Reshaping a minibinder against endonuclease III

The target is endonuclease III from Chloroflexota, a DNA repair enzyme, and the sequence used may be just one domain of it.

Target sequence: MPPGSSATPQEQAQAVFHRLQHLYGDPPSFPRLDPISELVCTIISQNTNDRLRDQAYKTLRQRFPTWEQVRDAPEDQVVGAIQVAGLGQTKGPHIQSALRRITTERGRLELEFLRGMPVEEAKGWLTAMKGVGPKTAAIVLLFSLDRPAFPVDTHIHRVSRRLGLVPQSTSREKAHQLLEQLMPPETYYPLHLNLIRHGREVCVARKPRCDQCPLRDLCQYYSSITVPQE

Starting binder, 86 residues: DLDLDEPGYLFEELRNRKSELLAIFAGSSTPAPASLRRILRGDDGDINIDDLEEVIEFMTDEQYERFKAALEAAQAEARAEARRRR

Co-folded model of the target and the binder:
């Protein structure tokens, strides 16, 4: 909200949600992966782009039709299948370690038990696995288990700081928690996707396209560049 | 936004350019971003392409042009390395 507004941060967040929903519509309905597939795909997606992630995931599933086969395969074969996405020597062992830990703790490859667990406990359970940070955990919980965890990527982090939804000094990790305090859980999925789109298309990292932005009157960054502050 | 590929080799090439990349911020009142230091350290194995977006957000136009040149050179070397390994 601009300086001089009495709107609470929650009211600002609601206004942002509704304006982005008006601008971009409801995000397309995507086929959702089961939780194990989502976890593996999200690990593959780290430090790569959508095209290379999709190629690597497809190759992995073609070579190993079941996740038990991925868990039990020689490491070098898993690494080779996903290497097109980069960092296979790191991602491969992380995938196999995650699959083995799930099997050891649950007796089989399933994550449905997370649906009944308190959300913060479920986040902790997931992030205890190597290669699974707050964003990966939140993606699995939100996208495949319908649990209220808000994933924060670089676009959401930048846009939320610029708008003033979180303090400018907020780390990406802390932003997960702070944004969850502002939003009703039912908005997490559409807001996540629309904030990312907005950061890619309008509120870009350098020279944001504020002239095309419908959030200007809600934006601390924009107020700071058009109205002197002291 | 650059069209980046070969992310494994790219991050290795960026680390090979650590002194050059940190020098972009030499004499600046703002220290090099933590995201850049994470990329250059590489010691936790958790390399995040998103950190490149964060690094460029705070750059001056001069810093960005220097960074973009270094990034383009690293990308060219990453593609060359990928070809040698095929």
């Amino acid at each position: 909200m601009p300086p001089g507004s009495s709107a609470t941060p929650q009211e600002q967040a609601q206004a942002v949600f509704h304006r982005l929903q008006h601008l971009y519509g409801d995000p397309p309905s995507f086929p959702r992966l089961d939780p194990i597939s989502e976890l593996v795909c999200t690990i593959i997606s780290q430090n790569t782009n959508d095209r290379l992630r999709d190629q690597a995931y497809k190759t992995l599933r073609q070579r190993f039709p079941t996740w038990e086969q991925v868990r039990d395969a020689p490491e070098d074969q898993v690494v080779g299948a996903i290497q097109v996405a980069g960092l296979g020597q790191t991602k491969g062992p992380h995938i196999q370690s995650a699959l083995r830990r799930i099997t050891t703790e649950r007796g089989r490859l399933e994550l449905e038990f997370l649906r009944g667990m308190p959300v913060e406990e479920a986040k902790g359970w997931l992030t205890a696995m190597k290669g699974v940070g707050p964003k990966t955990a939140a993606i699995v919980l939100l996208f495949s288990l319908d649990r209220p965890a808000f994933p924060v990527d670089t676009h959401i982090h930048r846009v939320s700081r610029r708008l003033g939804l979180v303090p400018q000094s907020t780390s990406r990790e802390k932003a997960h928690q702070l944004l969850e305090q502002l939003m009703p859980p039912e908005t997490y999925y559409p807001l996540h996707l629309n904030l990312i789109r907005h950061g890619r298309e309008v509120c870009v990292a350098r020279k944001p396209r504020c002239d095309q932005c419908p959030l200007r009157d809600l934006c601390q960054y924009y107020s700071s560049i058009t109205v002197p502050q002291e | 936004d650059l069209d980046l590929d070969e992310p494994g080799y790219l991050f290795e090439e960026l680390r090979n350019r650590k002194s050059e990349l940190l020098a972009i911020f030499a004499g600046s009142s703002t220290p090099a971003p933590a995201s850049l230091r994470r990329i250059l350290r590489g010691d936790d194995g958790d390399i995040n392409i998103d950190d490149l977006e964060e690094v460029i957000e705070f750059m001056t136009d001069e810093q960005y042009e220097r960074f973009k040149a270094a990034l383009e050179a690293a990308q060219a070397e990453a593609r060359a390395e990928a070809r040698r390994r095929r």

The site spans several helices and loops of the target, including a polar stretch around N47 and basic residues such as K135, R161, R162, R172 and R206. The starting binder meets it mainly with its third helix and the residues on either side. All structures and binding effects described here are inferred by computation, not observed.

The first mutant changes L to K at position 4 and I to L at position 47, both in binder loops. L4 grazes the target's N49, while I47 rests against the target's N47 and makes a backbone hydrogen bond to it. The predicted effect is strongly negative. The binder shifts, K4 finds no stable partner and L47 only brushes N47. The branching of isoleucine may matter here, but either change could be responsible.

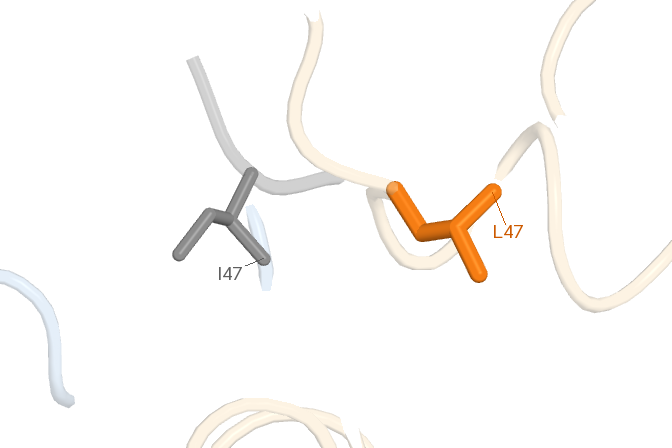
I to L at position 47, with the old binder overlaid on the new pose and no target residue near enough to draw; close-ups show old side chains gray, new ones orange and target residues blue. The close-ups each come from a single predicted structure, whose polar contacts are dashed; the discussion ignores those that don't recur across predictions.

Again from the starting design, G goes to I at position 45 and I to F at position 49. The loop glycine hardly reaches the target's T90, and I49, in the third helix, contacts its N47. The modelled interface improves, and this becomes the best design so far. I45 lies against the target's G131, V132 and G133, with a backbone hydrogen bond to Q46. F49 covers the target's N47, T48 and N49 and pairs backbones with T48. Both larger side chains probably help by covering more surface.

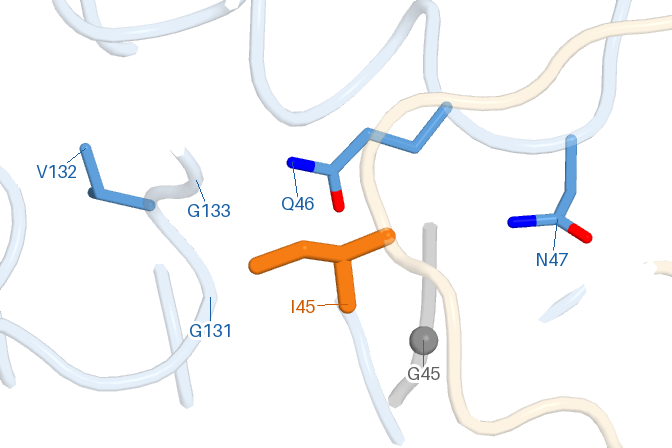
G to I at position 45, old binder overlaid, with target residues Q46, N47 and G131 to G133.

On that new background come E to V at position 12 and D to G at position 46. E12, in the first helix, touches the target's L87. D46 sits against its G133 and K135, hydrogen bonding to the backbone of K135 and T136 and to the T136 side chain. Computed binding goes down sharply, and the changes are dropped. The pose moves and neither new residue holds a contact. A carboxylate suits backbone amides, so losing D46 is a likely cause.

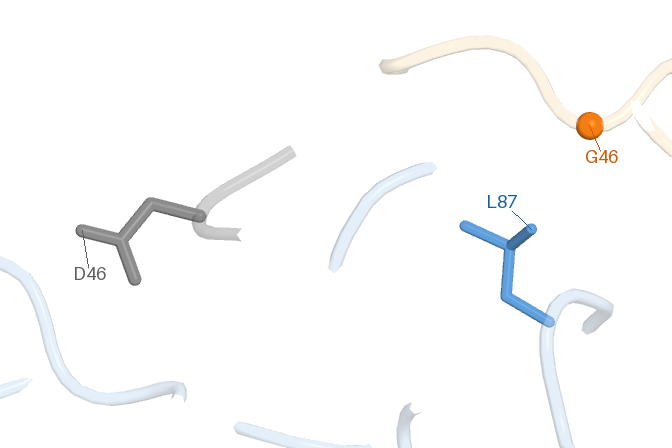
D to G at position 46, old binder overlaid, with the target's L87.

Another mutant combines E to L at position 12 with E to Y at position 57. Besides E12's contact with L87, this involves a third-helix glutamate that leans on the target's R158 and A205 and forms a salt bridge with R162. It is a far poorer predicted binder. It docks differently, with L12 skimming the target's L52 and Y57 hydrogen bonding to its Y221. Removing an acid from among arginines plausibly unseats the helix.

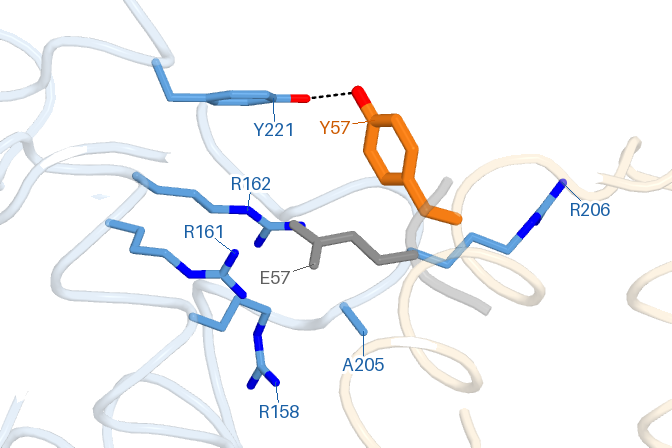
E to Y at position 57, with target residues R158, R161, R162, A205, R206 and Y221.

Next are F to W at position 11 and F to I at position 49. F11, in the first helix, touches the target's N47, and F49 spans N47 to N49. The pair is predicted to impair binding and is set aside. W11 keeps its contact, but I49 only grazes T48 and N49 and loses the backbone pairing. This suggests that the flat ring fits that stretch better.

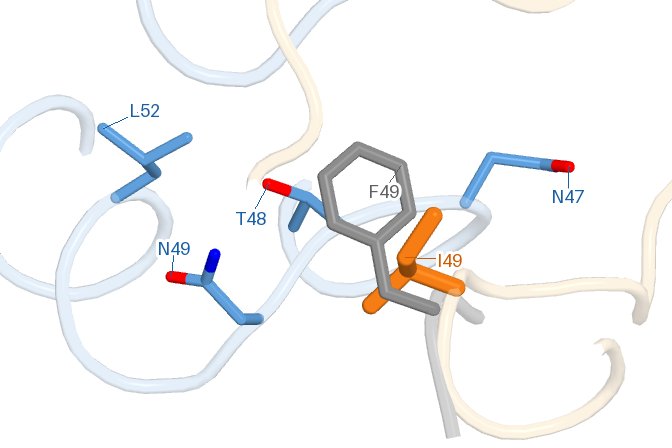
F to I at position 49, with target residues N47, T48, N49 and L52.

The following mutant has D to F at position 44 and I to E at position 56. D44, in a loop, lies near the target's similarly charged E173. I56, in the third helix, contacts the target's A205 and R206. Computed binding goes up, making this the best design so far. F44 settles against the target's Q46, L87, T90 and H94, and E56 still lies along R206, though I45 loses some contact. Trading repulsion for aromatic packing is a likely benefit, but the two changes are not tested apart.

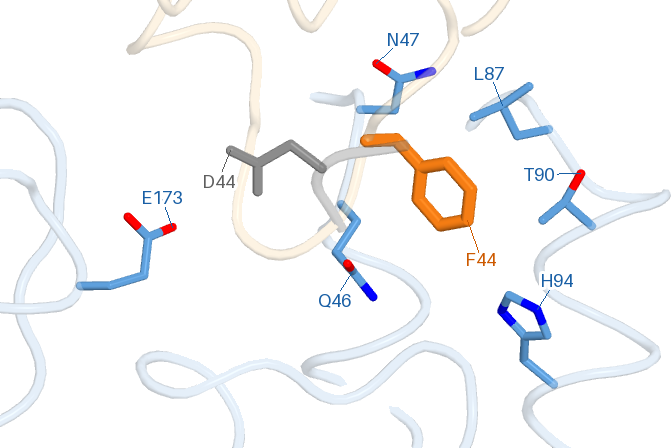
D to F at position 44, with target residues Q46, N47, L87, T90, H94 and E173.

From there, Y goes to A at position 9 and F to M at position 49. The loop residue Y9 only brushes the target's Q83, whereas F49 covers N47 to N49. The predicted effect is heavily negative, so neither change stays. No reliable docking emerges, leaving no contacts to interpret. Flexible methionine may be a poor substitute for the ring.

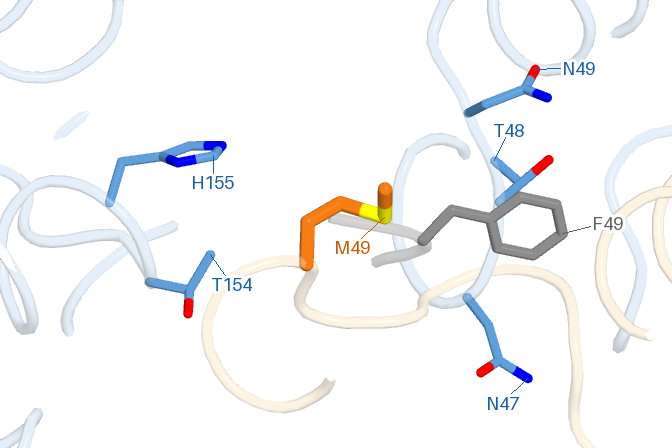
F to M at position 49, overlaid on the earlier pose, with target residues N47 to N49, T154 and H155.

Now take F to K at position 44 and D to H at position 46. F44 occupies the patch around the target's L87, and D46 hydrogen bonds at K135 and T136. The modelled interface deteriorates badly. K44 has no lasting contact and H46 merely skims the target's Q46. The loop seems to have lost both its greasy anchor and its polar one.

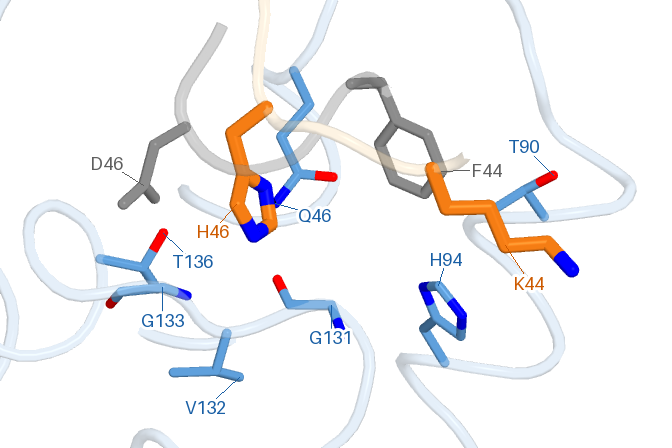
F to K at position 44 and D to H at position 46, with target residues Q46, T90, H94, G131 to G133 and T136.

A broader mutant carries D to E at position 51, E to D at position 53, E to K at position 57 and R to Y at position 85. On the target, D51 touches T154 and pairs with R172, E53 touches A205, and E57 pairs with R161 and R162. The binder's R85, in its last helix, has no regular partner. This is a much poorer predicted binder, and it yields no dependable pose. A lysine facing arginines is the obvious suspect, though not a proven one.

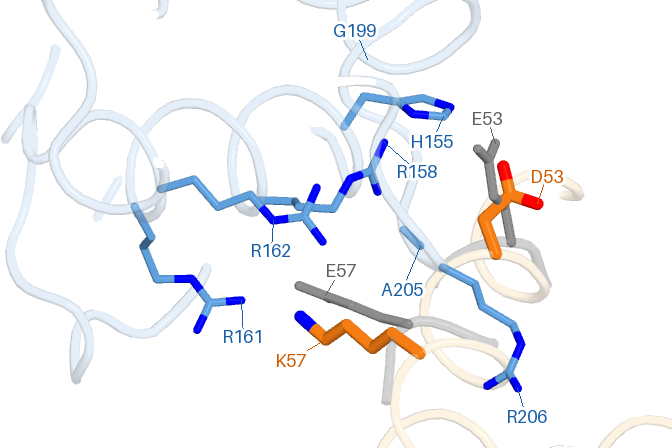
E to K at position 57 and E to D at position 53, with target residues including R158, R161, R162, A205 and R206.

Another set is L to F at position 4, I to G at position 45, F to I at position 49 and E to V at position 56. L4 makes a backbone hydrogen bond to the target's N49, I45 touches G131, F49 covers N47 to N49, and E56 lies on R206. Computed binding goes down steeply. V56 still meets R206 and G45 hydrogen bonds to Q46, but F4 barely reaches N49, I49 packs only on T48, and F44 leaves T90 and H94. Less bulk at 45 and 49 may loosen the whole loop.

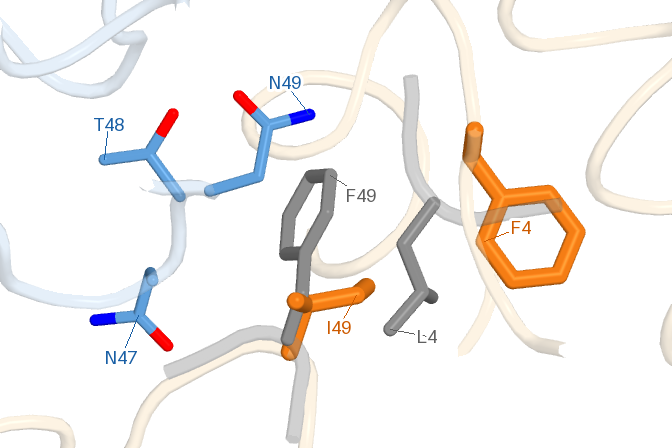
F to I at position 49 and L to F at position 4, with target residues N47, T48 and N49.

Then Y goes to F at position 9 and R to E at position 85. Y9 just reaches the target's Q83, and R85 holds no contact. Predicted binding is essentially unchanged, and the best design so far stands. Neither new residue engages the target steadily, which fits positions peripheral to this pose.

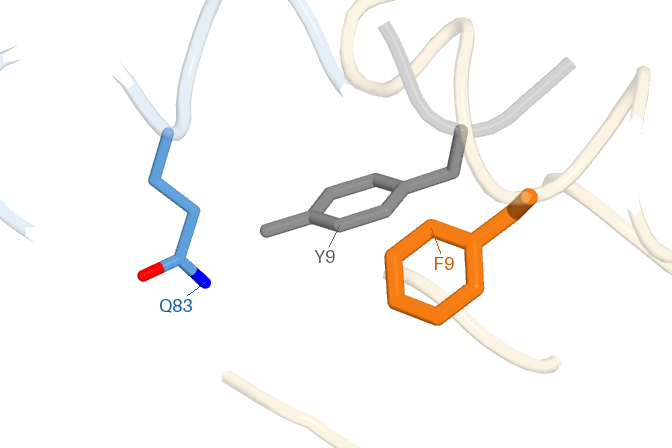
Y to F at position 9, with the target's Q83.

The next pair is I to N at position 45 and D to E at position 51. I45 rests on the target's G131, while D51 touches T154 and pairs with R172. These changes are predicted to impair binding severely. N45 still meets G131 and E51 keeps the salt bridge, but the T154 contact goes, as do contacts at binder positions 4, 5 and 44. Such modest losses do not readily explain so large a drop.

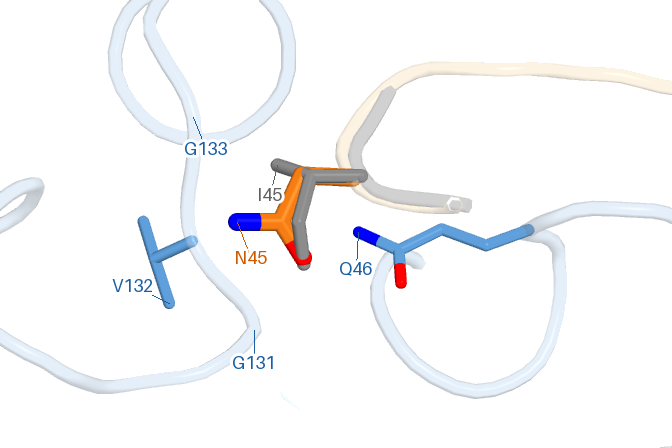
I to N at position 45, with target residues Q46 and G131 to G133.

A further mutant brings G to V at position 8, S to T at position 35, R to I at position 37 and D to E at position 50. G8, in a loop, grazes the target's N47, A85 and G86, and the second-helix residues S35 and R37 have no firm contacts. D50 binds the target's H155 and R200 but sits near its acidic D153. The predicted effect is positive, and this becomes the best design so far. V8 packs on the target's L52, and the binder's E6 gains contacts with N49, R51 and L52. E50 keeps H155 and R200 without crowding D153, while T35 and I37 touch little or nothing. New packing and eased repulsion could both contribute.

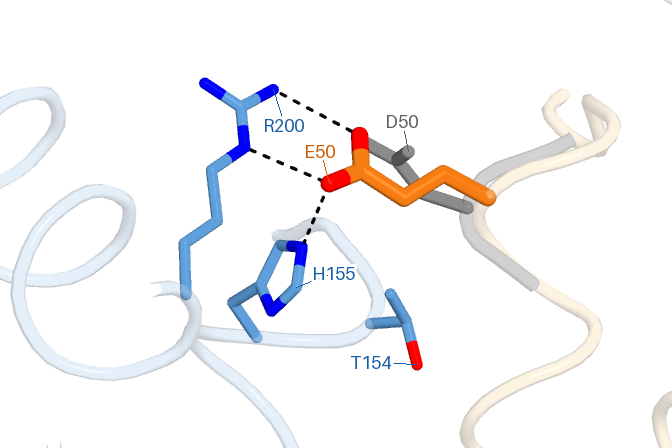
D to E at position 50, with target residues T154, H155 and R200.

Onto this go N to Y at position 48 and E to D at position 54. The loop residue N48 lightly touches the target's S45, N47, T48 and K135, and E54, in the third helix, pairs with R172. The modelled interface deteriorates, so both are discarded. Yet Y48 packs on the target's S45, Q46 and K135, and D54 adds T154 and R158. Losses between F44 and N47 and between E56 and R206 might offset these gains, but the contacts offer no clear explanation.

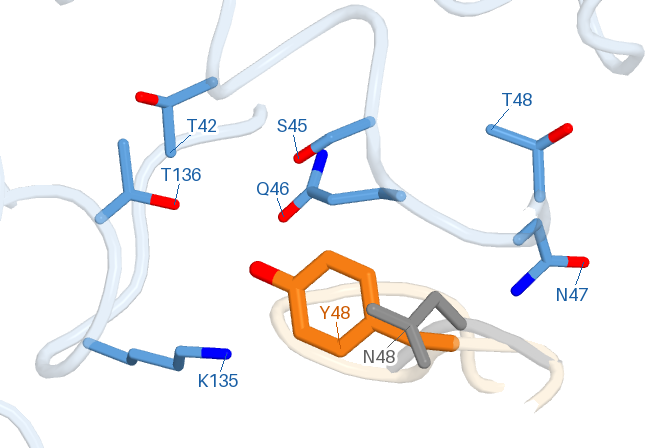
N to Y at position 48, with target residues including S45, Q46, N47, T48 and K135.

Another mutant makes E to D at position 57 and Y to K at position 64. E57 leans on the target's R158 and pairs with R161 and R162, and Y64, in the last helix, lies against R206. The predicted effect is strongly negative. D57 reaches only R161, and K64 has no stable contact. Aspartate is probably too short, and lysine a poor neighbor for arginine.

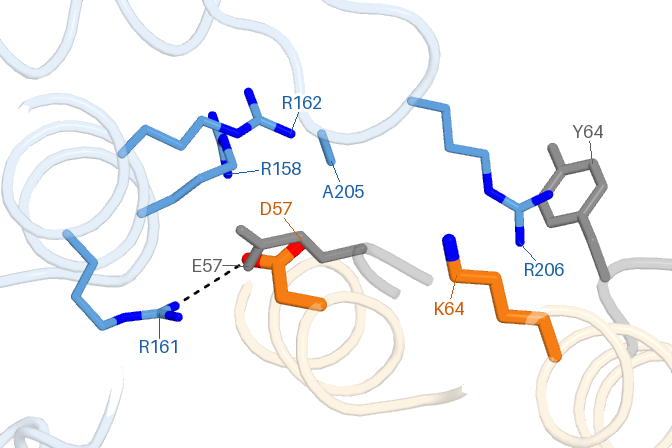
E to D at position 57 and Y to K at position 64, with target residues R158, R161, R162, A205 and R206.

The best design overall keeps the changes at positions 45 and 49, at 44 and 56, and at 8, 35, 37 and 50. It is a far better predicted binder than the start, with a confidently modelled interface.

Final sequence: DLDLDEPVYLFEELRNRKSELLAIFAGSSTPAPATLIRILRGDFIDINFEDLEEVEEFMTDEQYERFKAALEAAQAEARAEARRRR

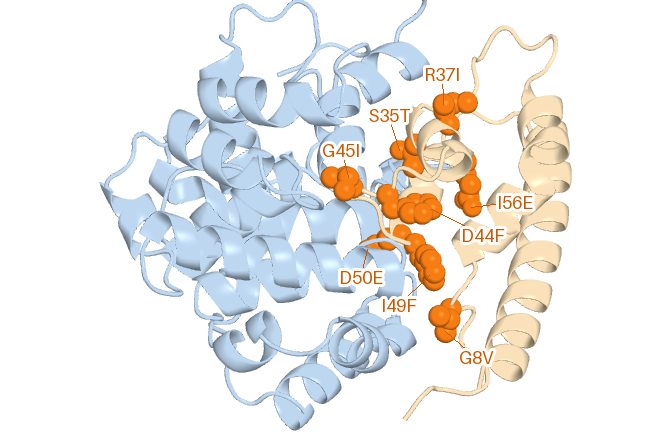
The final complex, with the target pale blue, the binder pale orange and side chains that differ from the start as orange spheres.

For this target, the predictions favor hydrophobic packing beside a strongly acidic helix. The binder's F44 covers the target's N47 and L87, I45 meets G131, F49 lies along N47 to N49, and V8 touches L52. Among these, the binder's D46 supplies a carboxylate for the target's backbone at K135 and T136. The acids then match the target's arginines: E50 with R200, D51 and E54 with R172, E53 with R158, and E57 with R161 and R162. The binder's E56, D61 and Y64 gather around R206.

The predictions disfavor mutants that remove the rings at 44, 49 or 64, put small or polar residues at 45, or give up the acids at 46 or 57. Even exchanging aspartate and glutamate deserves care, since reach appears to matter alongside charge. Because every mutant combines changes, these preferences are inferences about individual positions.